Side-chain swaps in a minibinder against a DUF6957 domain-containing protein

The target, a DUF6957 domain-containing protein from Pseudomonadota, was represented by this sequence: MDLTRLAKLFGGQGTPIDGCSLSAKEAALSAQEKYAPRPYCLVSDWTILDLEVNSDELMALHTRGLEPVLVYAPCVVLDSRGRYQPGDWVRTSFQIGFESSGFFLTKNTVYVLLGRGNRQWITIDDLDALVGQ

The starting design was this 78-residue minibinder: MTEKEKEILKLLDVAQSYANSLTPNSPAYKKSVKIIELLRKRQKGEITKEEQEEEAKKIPDPGRVFELLVKQVEKELN

This is the structural model for those sequences.
Amino acid sequence: MDLTRLAKLFGGQGTPIDGCSLSAKEAALSAQEKYAPRPYCLVSDWTILDLEVNSDELMALHTRGLEPVLVYAPCVVLDSRGRYQPGDWVRTSFQIGFESSGFFLTKNTVYVLLGRGNRQWITIDDLDALVGQ
Amino acid sequence: MTEKEKEILKLLDVAQSYANSLTPNSPAYKKSVKIIELLRKRQKGEITKEEQEEEAKKIPDPGRVFELLVKQVEKELN
Repeated sequence: MDLTRLAKLFGGQGTPIDGCSLSAKEAALSAQEKYAPRPYCLVSDWTILDLEVNSDELMALHTRGLEPVLVYAPCVVLDSRGRYQPGDWVRTSFQIGFESSGFFLTKNTVYVLLGRGNRQWITIDDLDALVGQ
Repeated sequence: MTEKEKEILKLLDVAQSYANSLTPNSPAYKKSVKIIELLRKRQKGEITKEEQEEEAKKIPDPGRVFELLVKQVEKELN
């Protein structure tokens, strides 16, 4: 991924979107009440990433119960499993569900998207860069 | 100013714009600003590559997106 593309995606050019308005304590309690025993992870400064896929790729994801949507967050606030420390970053796996109150569900974890963030389209090449290769 | 110096300054401005999009005084913001300060000192010739790398080791990982931005700046500085 070149710098021009990075600047467009993460330099504040995404569509503003509201996430979870609860405090961190309230959000953690709500996630536990709604989704226990599933782990939860509270994040801030998050971006919802819509992955551009063709119809065959979309079909493959839907067959697995997945949507072509991920979240990148430079700031974990609290991870219920201790997998991440406060201030760590995370890139989620694909979405299985999303509650309008800011609860982003993956197969293994509920990500609570605290406060405001952004939503942005990415390509497969963008995703490959973010995966760490 | 050379074309290379102009490119490095543009890259630093992009990194700064990214940092400014983060929550003020958050851990991610603080880490990003510290790294940008080191890179600016390096660009000005106030510290060496080795000094910049040694100080950067003391700063916790700011995340994959910022790492990609920093790598582009370092590529032009090196």

The site on the target combined hydrophobic helical residues, including Leu6, Phe10, Ala129 and Leu130, with Tyr72 on a strand and Asp45, Pro74, Asp88 and Trp89 in loops. Every structure and outcome here came from computer prediction, not from laboratory measurement. Each step altered the best design so far, the incumbent, and its swaps were carried forward only if the variant took that place.

1. R64L/Q72Y changed the binder's fourth helix. Arg64 had lain against target Trp89, Leu130 and Gly132 and hydrogen-bonded to Tyr72 and the Ala129 backbone, while binder Gln72 grazed target Met1. In silico, the pair lowered affinity. Leucine kept the backbone bond to target Tyr72 but lost the one to Ala129, a plausible cost of removing a polar side chain, although the new tyrosine reached target Leu3 and Leu6.

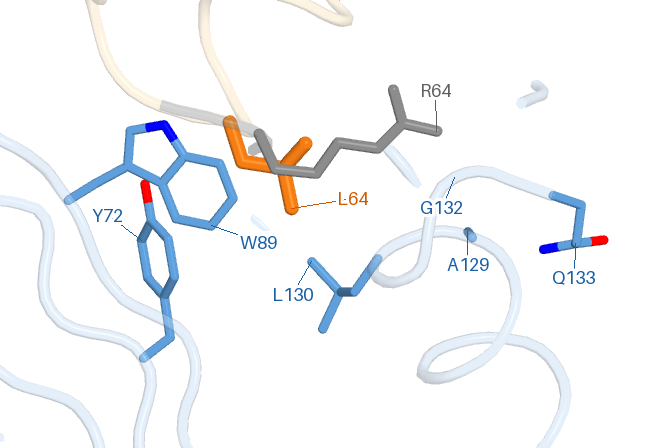
R64L is shown with the old side chain gray, the new one orange, and target residues including Tyr72, Trp89 and Ala129 blue. Each close-up shows one of several predicted models, with close polar atoms joined by dashes; only those that persist from model to model count as bonds in the text.

2. L22F/D61G replaced two binder loop residues: Leu22, which rested on target Asp45, and Asp61, which hydrogen-bonded to target Trp89. Modeling suggested that the binder lost much of its affinity. No reliable pose emerged, so crowding by phenylalanine and loosening by glycine remained guesses.

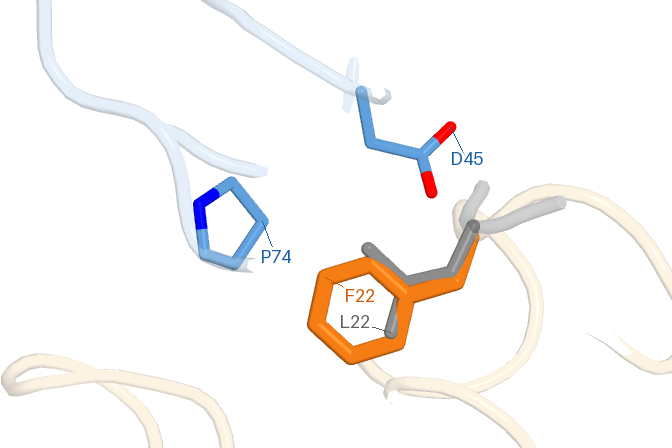
L22F is shown beside target Asp45 and Pro74.

3. V14I/D61M enlarged the binder's first-helix Val14, which brushed target Leu3, and replaced the aspartate bonded to target Trp89. Introduced into this binder, the pair was a large predicted setback for binding. The complex could not be placed with confidence; perhaps methionine suited that polar loop position poorly.

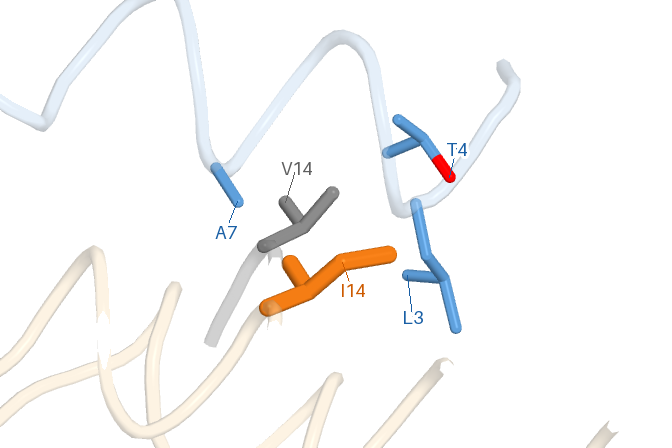
V14I appears with target Leu3, Thr4 and Ala7.

4. P62T/G63V altered two binder loop residues that only skimmed the target, Pro62 near its Tyr72 and Pro74, and Gly63 near its Tyr72 and Trp89. Compared with the incumbent, the variant was predicted to reduce affinity sharply. Its placement was uncertain. Proline restricts the backbone and glycine permits unusual turns, so these residues may have shaped the loop.

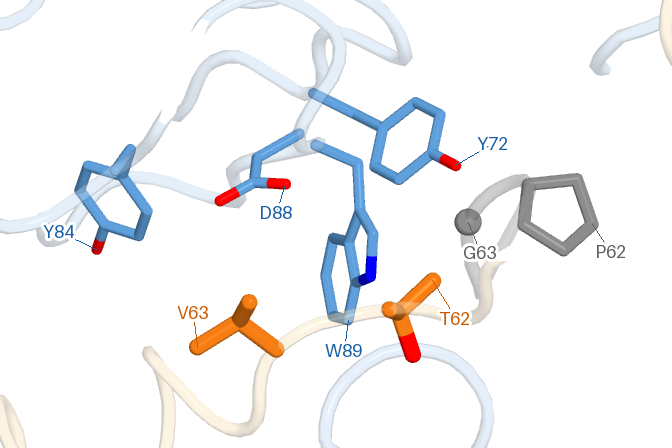
P62T/G63V is overlaid on the earlier pose, with target Tyr72, Tyr84, Asp88 and Trp89.

5. V14I/D61K returned to the binder's valine near target Leu3 and its aspartate bonded to target Trp89. With these swaps, the modeled complex seemed more tightly bound, and the variant became the incumbent. Isoleucine met target Ala7, while lysine lay along target Asp88 and Trp89 and hydrogen-bonded to the latter's backbone. Only position 61 differed from step 3, so lysine clearly outperformed methionine, probably because a positive charge suited the neighborhood of Asp88.

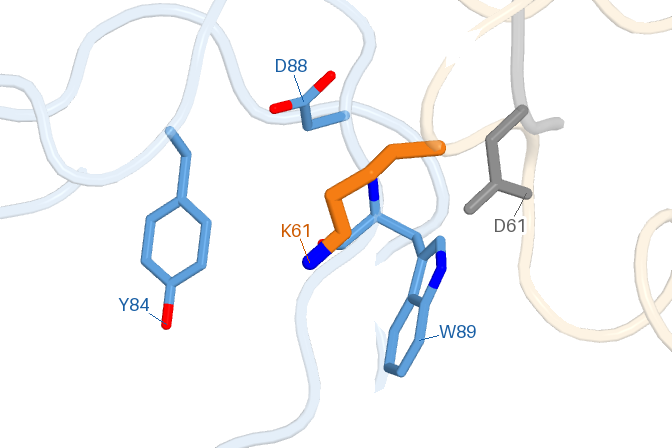
D61K is shown with target Tyr84, Asp88 and Trp89.

6. Y18F/P60R changed the binder's first-helix Tyr18, which leaned on target Phe10, and its loop residue Pro60, which scarcely reached target Asp88. For this variant, the interface was predicted to bind about the same, and the incumbent stayed. Phenylalanine kept the Phe10 contact, and arginine met target Gln85 and formed a salt bridge with Asp88. Binder Glu67, however, let go of target Trp89, possibly offsetting that gain.

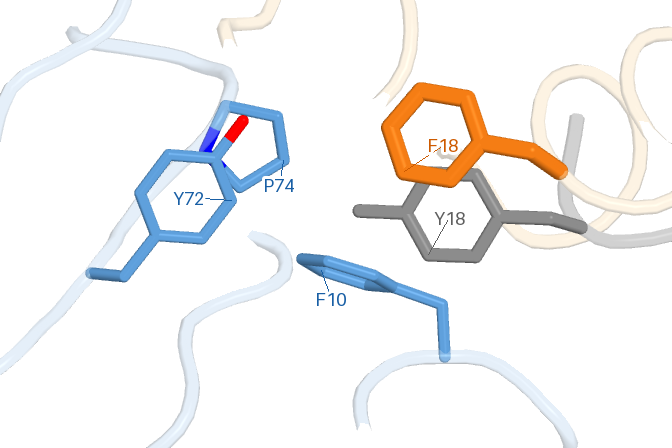
Y18F appears beside target Phe10, Tyr72 and Pro74.

7. P62I/F66A replaced binder Pro62, whose backbone now hydrogen-bonded to target Trp89, and the binder's fourth-helix Phe66, which had no lasting target contact. In silico, the swaps lowered affinity greatly. No dependable pose remained; the loop may have needed its proline, or the binder's fold its aromatic ring.

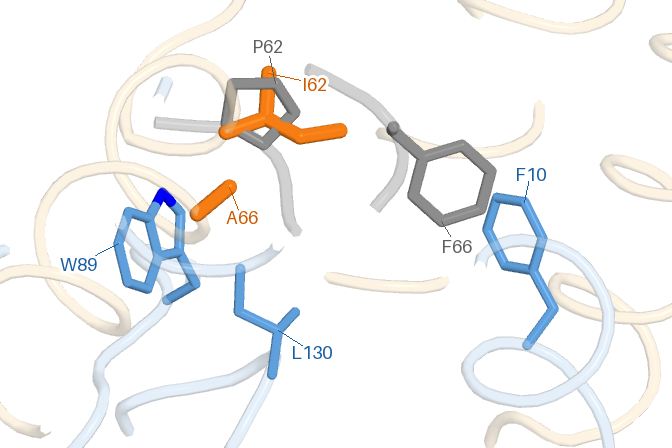
P62I/F66A is overlaid on the earlier pose, with target Phe10, Trp89 and Leu130.

8. P27I/G63W changed the binder's second-helix Pro27, which sat against target Pro86, and its loop glycine, which grazed target Tyr72 and Trp89. Modeling suggested a severe loss of affinity. The binding geometry was unresolved, but as in step 4, the loop may have been unable to accommodate a side chain at position 63.

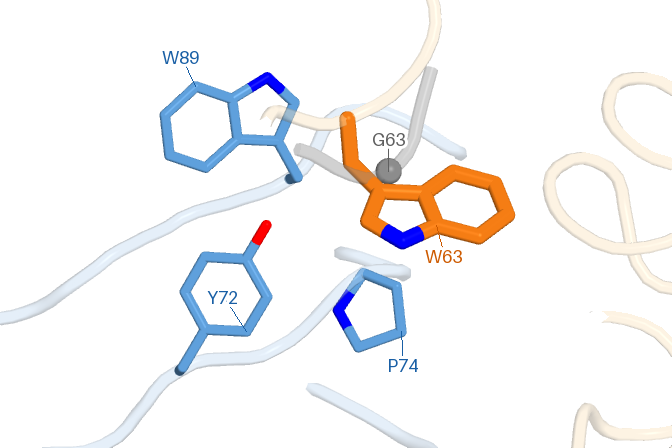
G63W is shown with target Tyr72, Pro74 and Trp89.

9. P27I/L68Y again replaced the proline against target Pro86, along with the binder's fourth-helix Leu68, which touched target Leu6. Introduced together, the swaps were a major setback for computed binding, leaving no trustworthy pose. P27I was common to this step and the previous one, but it was never tested alone, and tyrosine's bulk could also have mattered.

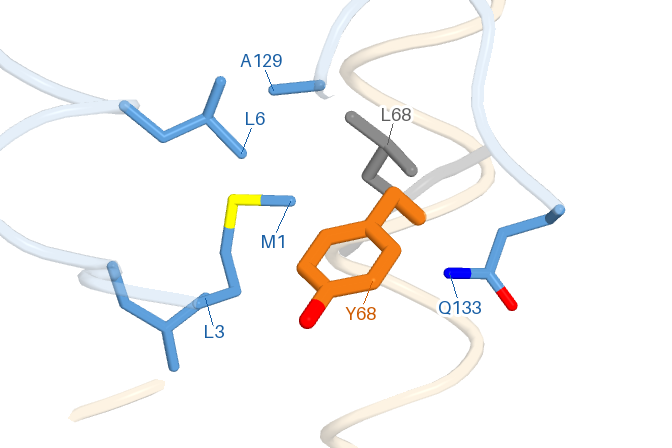
L68Y appears among target Met1, Leu3, Leu6 and Ala129.

10. L22M/P60R changed the binder's loop leucine, now resting on target Asp45 and Pro74, and the proline at the edge of target Asp88. Compared with the incumbent, the pair was predicted to enhance affinity, and both swaps were carried forward. Methionine kept leucine's partners, arginine again met target Gln85 and paired with Asp88, and binder Glu7 and Leu11 gained contacts on the target's amino-terminal helix. The salt bridge plausibly helped, but it had brought no net gain in step 6, so the accompanying swap apparently mattered too.

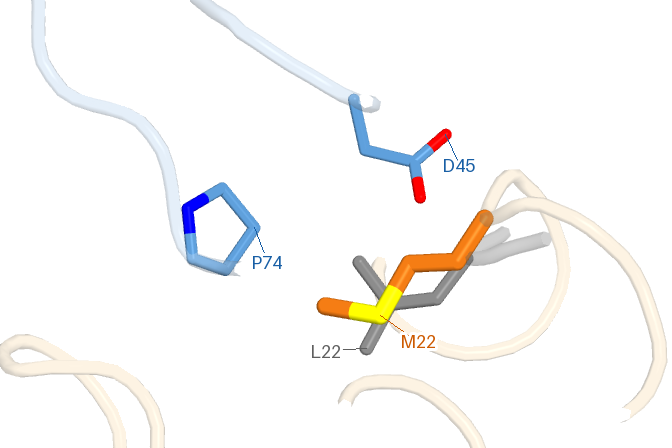
L22M is shown beside target Asp45 and Pro74.

11. R60I/R64K replaced two binder arginines, the first paired with target Asp88, the second lying against target Tyr72, Trp89 and Leu130 and bonded to the Ala129 and Leu130 backbone. With these swaps, the modeled complex seemed far more loosely bound. The binder took a different pose, with isoleucine on target Asp56, Met59 and Ala60 and lysine lacking a steady partner. One or both arginines had probably anchored the earlier arrangement.

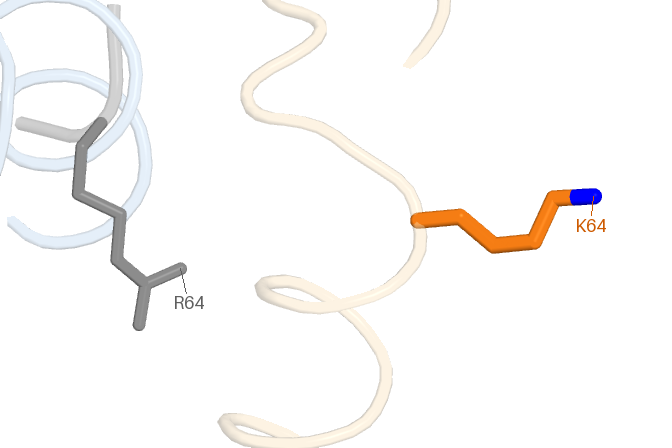
R64K is shown with the old binder overlaid on the variant's pose.

12. M22N/K61S shortened the binder's methionine on target Asp45 and Pro74 and its lysine on target Asp88 and Trp89. For this variant, the interface was predicted to bind far worse. No convincing pose formed, perhaps because short polar groups could not cover the same surfaces.

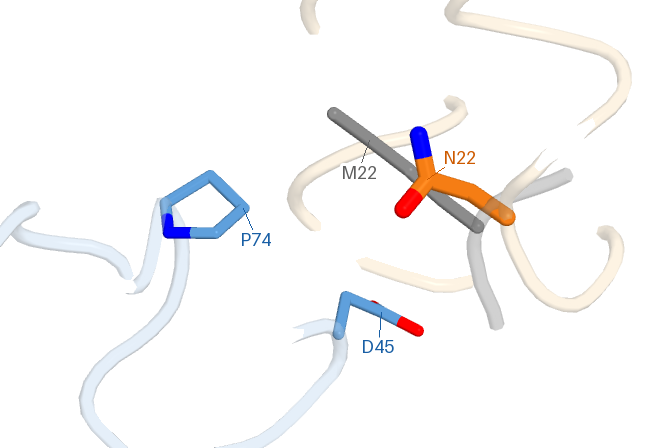
M22N is overlaid on the earlier pose, with target Asp45 and Pro74.

13. I8F/V65W enlarged the binder's first-helix Ile8, which brushed target Leu3, and its fourth-helix Val65, nestled against target Leu9, Phe10 and Tyr72. In silico, affinity was essentially unaltered, and neither swap was kept. Phenylalanine found no steady partner, while tryptophan retained valine's and added target Leu130. Binder Glu7, Leu68 and Leu69 lost contacts, so the added bulk seemed merely to redistribute the packing.

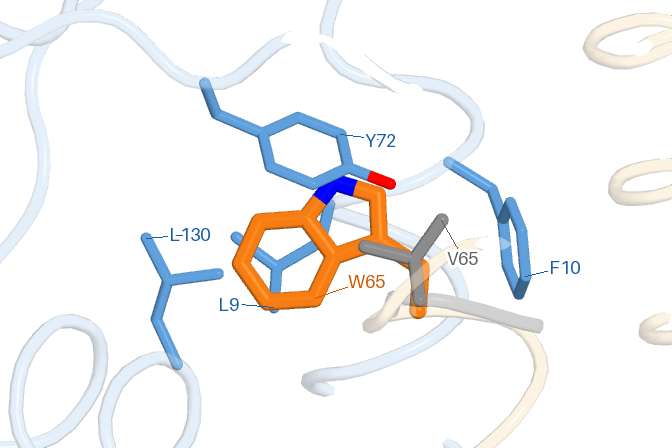
V65W appears among target Leu9, Phe10, Tyr72 and Leu130.

14. A15L/E55L changed the binder's first-helix Ala15, which abutted target Phe10, and its third-helix Glu55, which had no regular target partner. Modeling suggested that the binder lost a great deal of affinity. With no credible pose, a clash at Phe10 was only a hypothesis; losing the glutamate might instead have disturbed the binder itself.

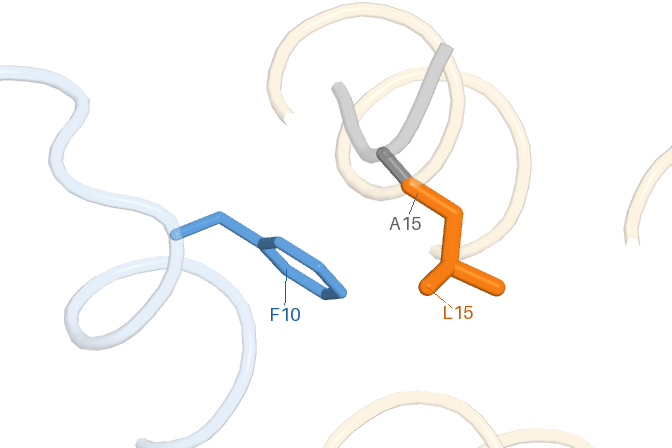
A15L is overlaid on the earlier pose, beside target Phe10.

15. R64Y/Q72W replaced the arginine against target Tyr72, Trp89 and Leu130, and binder Gln72, which now bonded to the target's Met1 backbone and touched its Asp2, Leu3 and Leu6. Introduced into this binder, the pair was a predicted setback. Tyrosine preserved most of arginine's contacts and added target Gly132, while tryptophan kept only Leu3 and Leu6. Losing arginine's charge or glutamine's hydrogen bond may have outweighed the added aromatic surface.

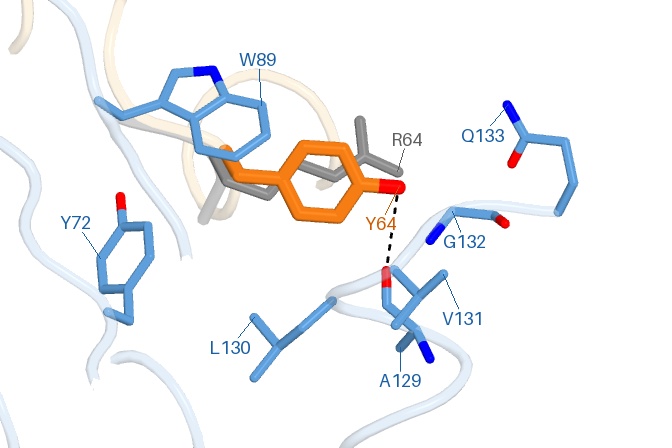
R64Y is shown with target Tyr72, Trp89, Ala129, Leu130 and Gly132.

16. R60E/V65Y changed the binder's arginine paired with target Asp88 and its valine against target Leu9, Phe10 and Tyr72. Compared with the incumbent, the swaps were predicted to reduce affinity steeply, and the pose was undetermined. Since position 65 had accepted tryptophan, repulsion between glutamate and Asp88 seemed a likelier cause than size, though burying tyrosine's hydroxyl could have contributed.

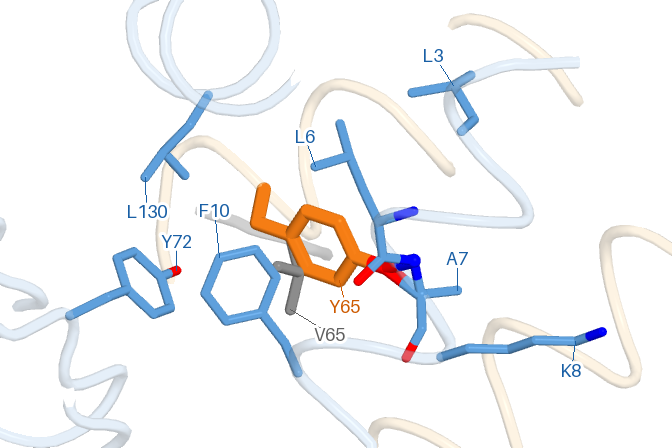
V65Y appears among target Leu6, Phe10, Tyr72 and Leu130.

17. I8S/R60A trimmed the binder's isoleucine near target Leu3 and its arginine on target Gln85 and Asp88. With these swaps, the computed complex seemed much more loosely bound, with no settled geometry. Losing the salt bridge was one possible cause, but earlier designs had docked with proline there, so serine may also have weakened the binder's own helical packing.

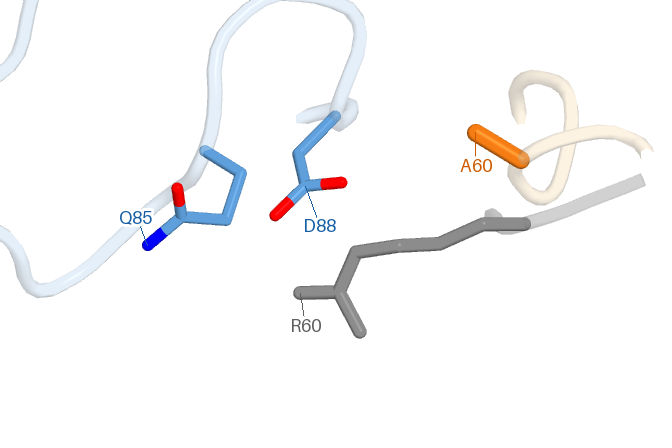
R60A is shown beside target Gln85 and Asp88.

18. A28Q/K61S changed the binder's second-helix Ala28, tucked against target Pro74 and Cys75, and its lysine along target Asp88 and Trp89. For this variant, the interface was expected to bind much worse. No clear pose was found. The parallel with step 12 pointed toward the missing lysine, although glutamine may also have been too large for alanine's place.

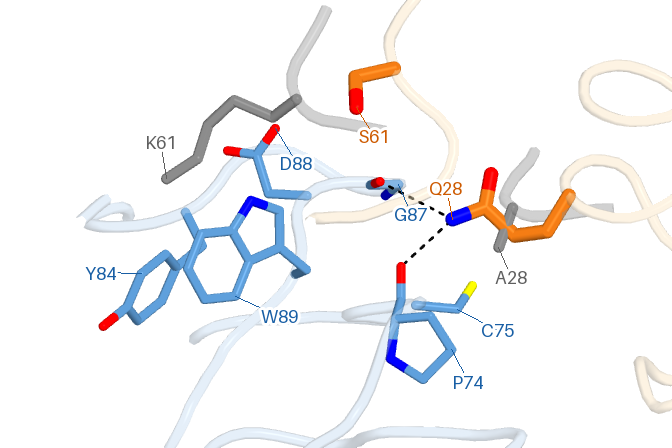
A28Q/K61S appears with target Pro74, Cys75, Asp88 and Trp89.

The best design overall came from step 10 and carried V14I/L22M/P60R/D61K. It was predicted to bind far better than the start, with a confidently modeled interface, and had this sequence: MTEKEKEILKLLDIAQSYANSMTPNSPAYKKSVKIIELLRKRQKGEITKEEQEEEAKKIRKPGRVFELLVKQVEKELN

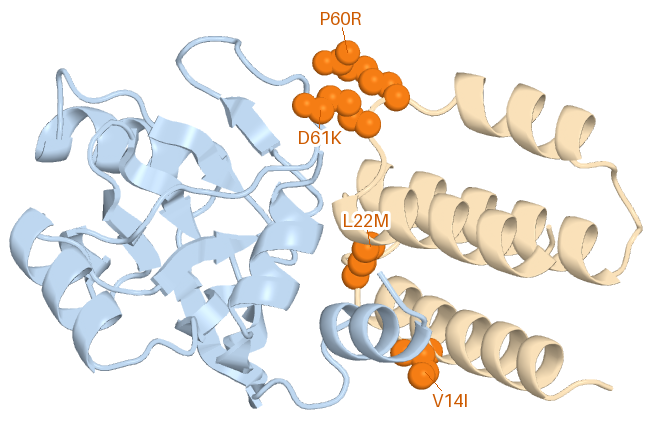
The whole final complex is shown with the target pale blue, the binder pale orange, and side chains that differ from the start as orange spheres.

The predictions favored a binder with long, positively charged side chains facing target Asp88: arginine at position 60 for a salt bridge, and lysine at 61 lying along Asp88 and Trp89. They also favored binder Arg64, which combined packing against target Tyr72 and Trp89 with hydrogen bonds to the backbone of Ala129 and Leu130.

Elsewhere, the preferred surface was largely hydrophobic. Binder Leu11, Ala15, Tyr18, Val65, Phe66, Leu68 and Leu69 covered the target's helix around Leu6 and Phe10, and binder Met22 and Ala28 met target Pro74. Polar binder residues Thr23, Lys31, Glu67 and Gln72 added hydrogen bonds to target Asp45, Gly87, Trp89 and Met1, respectively. Phenylalanine at binder position 18 and tryptophan at 65 appeared tolerated.

The predictions disfavored variants that replaced the binder's Pro27, Pro62, Gly63 or Arg64, removed the positive charge at 60 or 61, enlarged Ala15 or Ala28, or put aromatic rings at 22, 68 or 72. Because the swaps came in pairs, each of those cautions rested on a combination of changes and was not established for a single residue.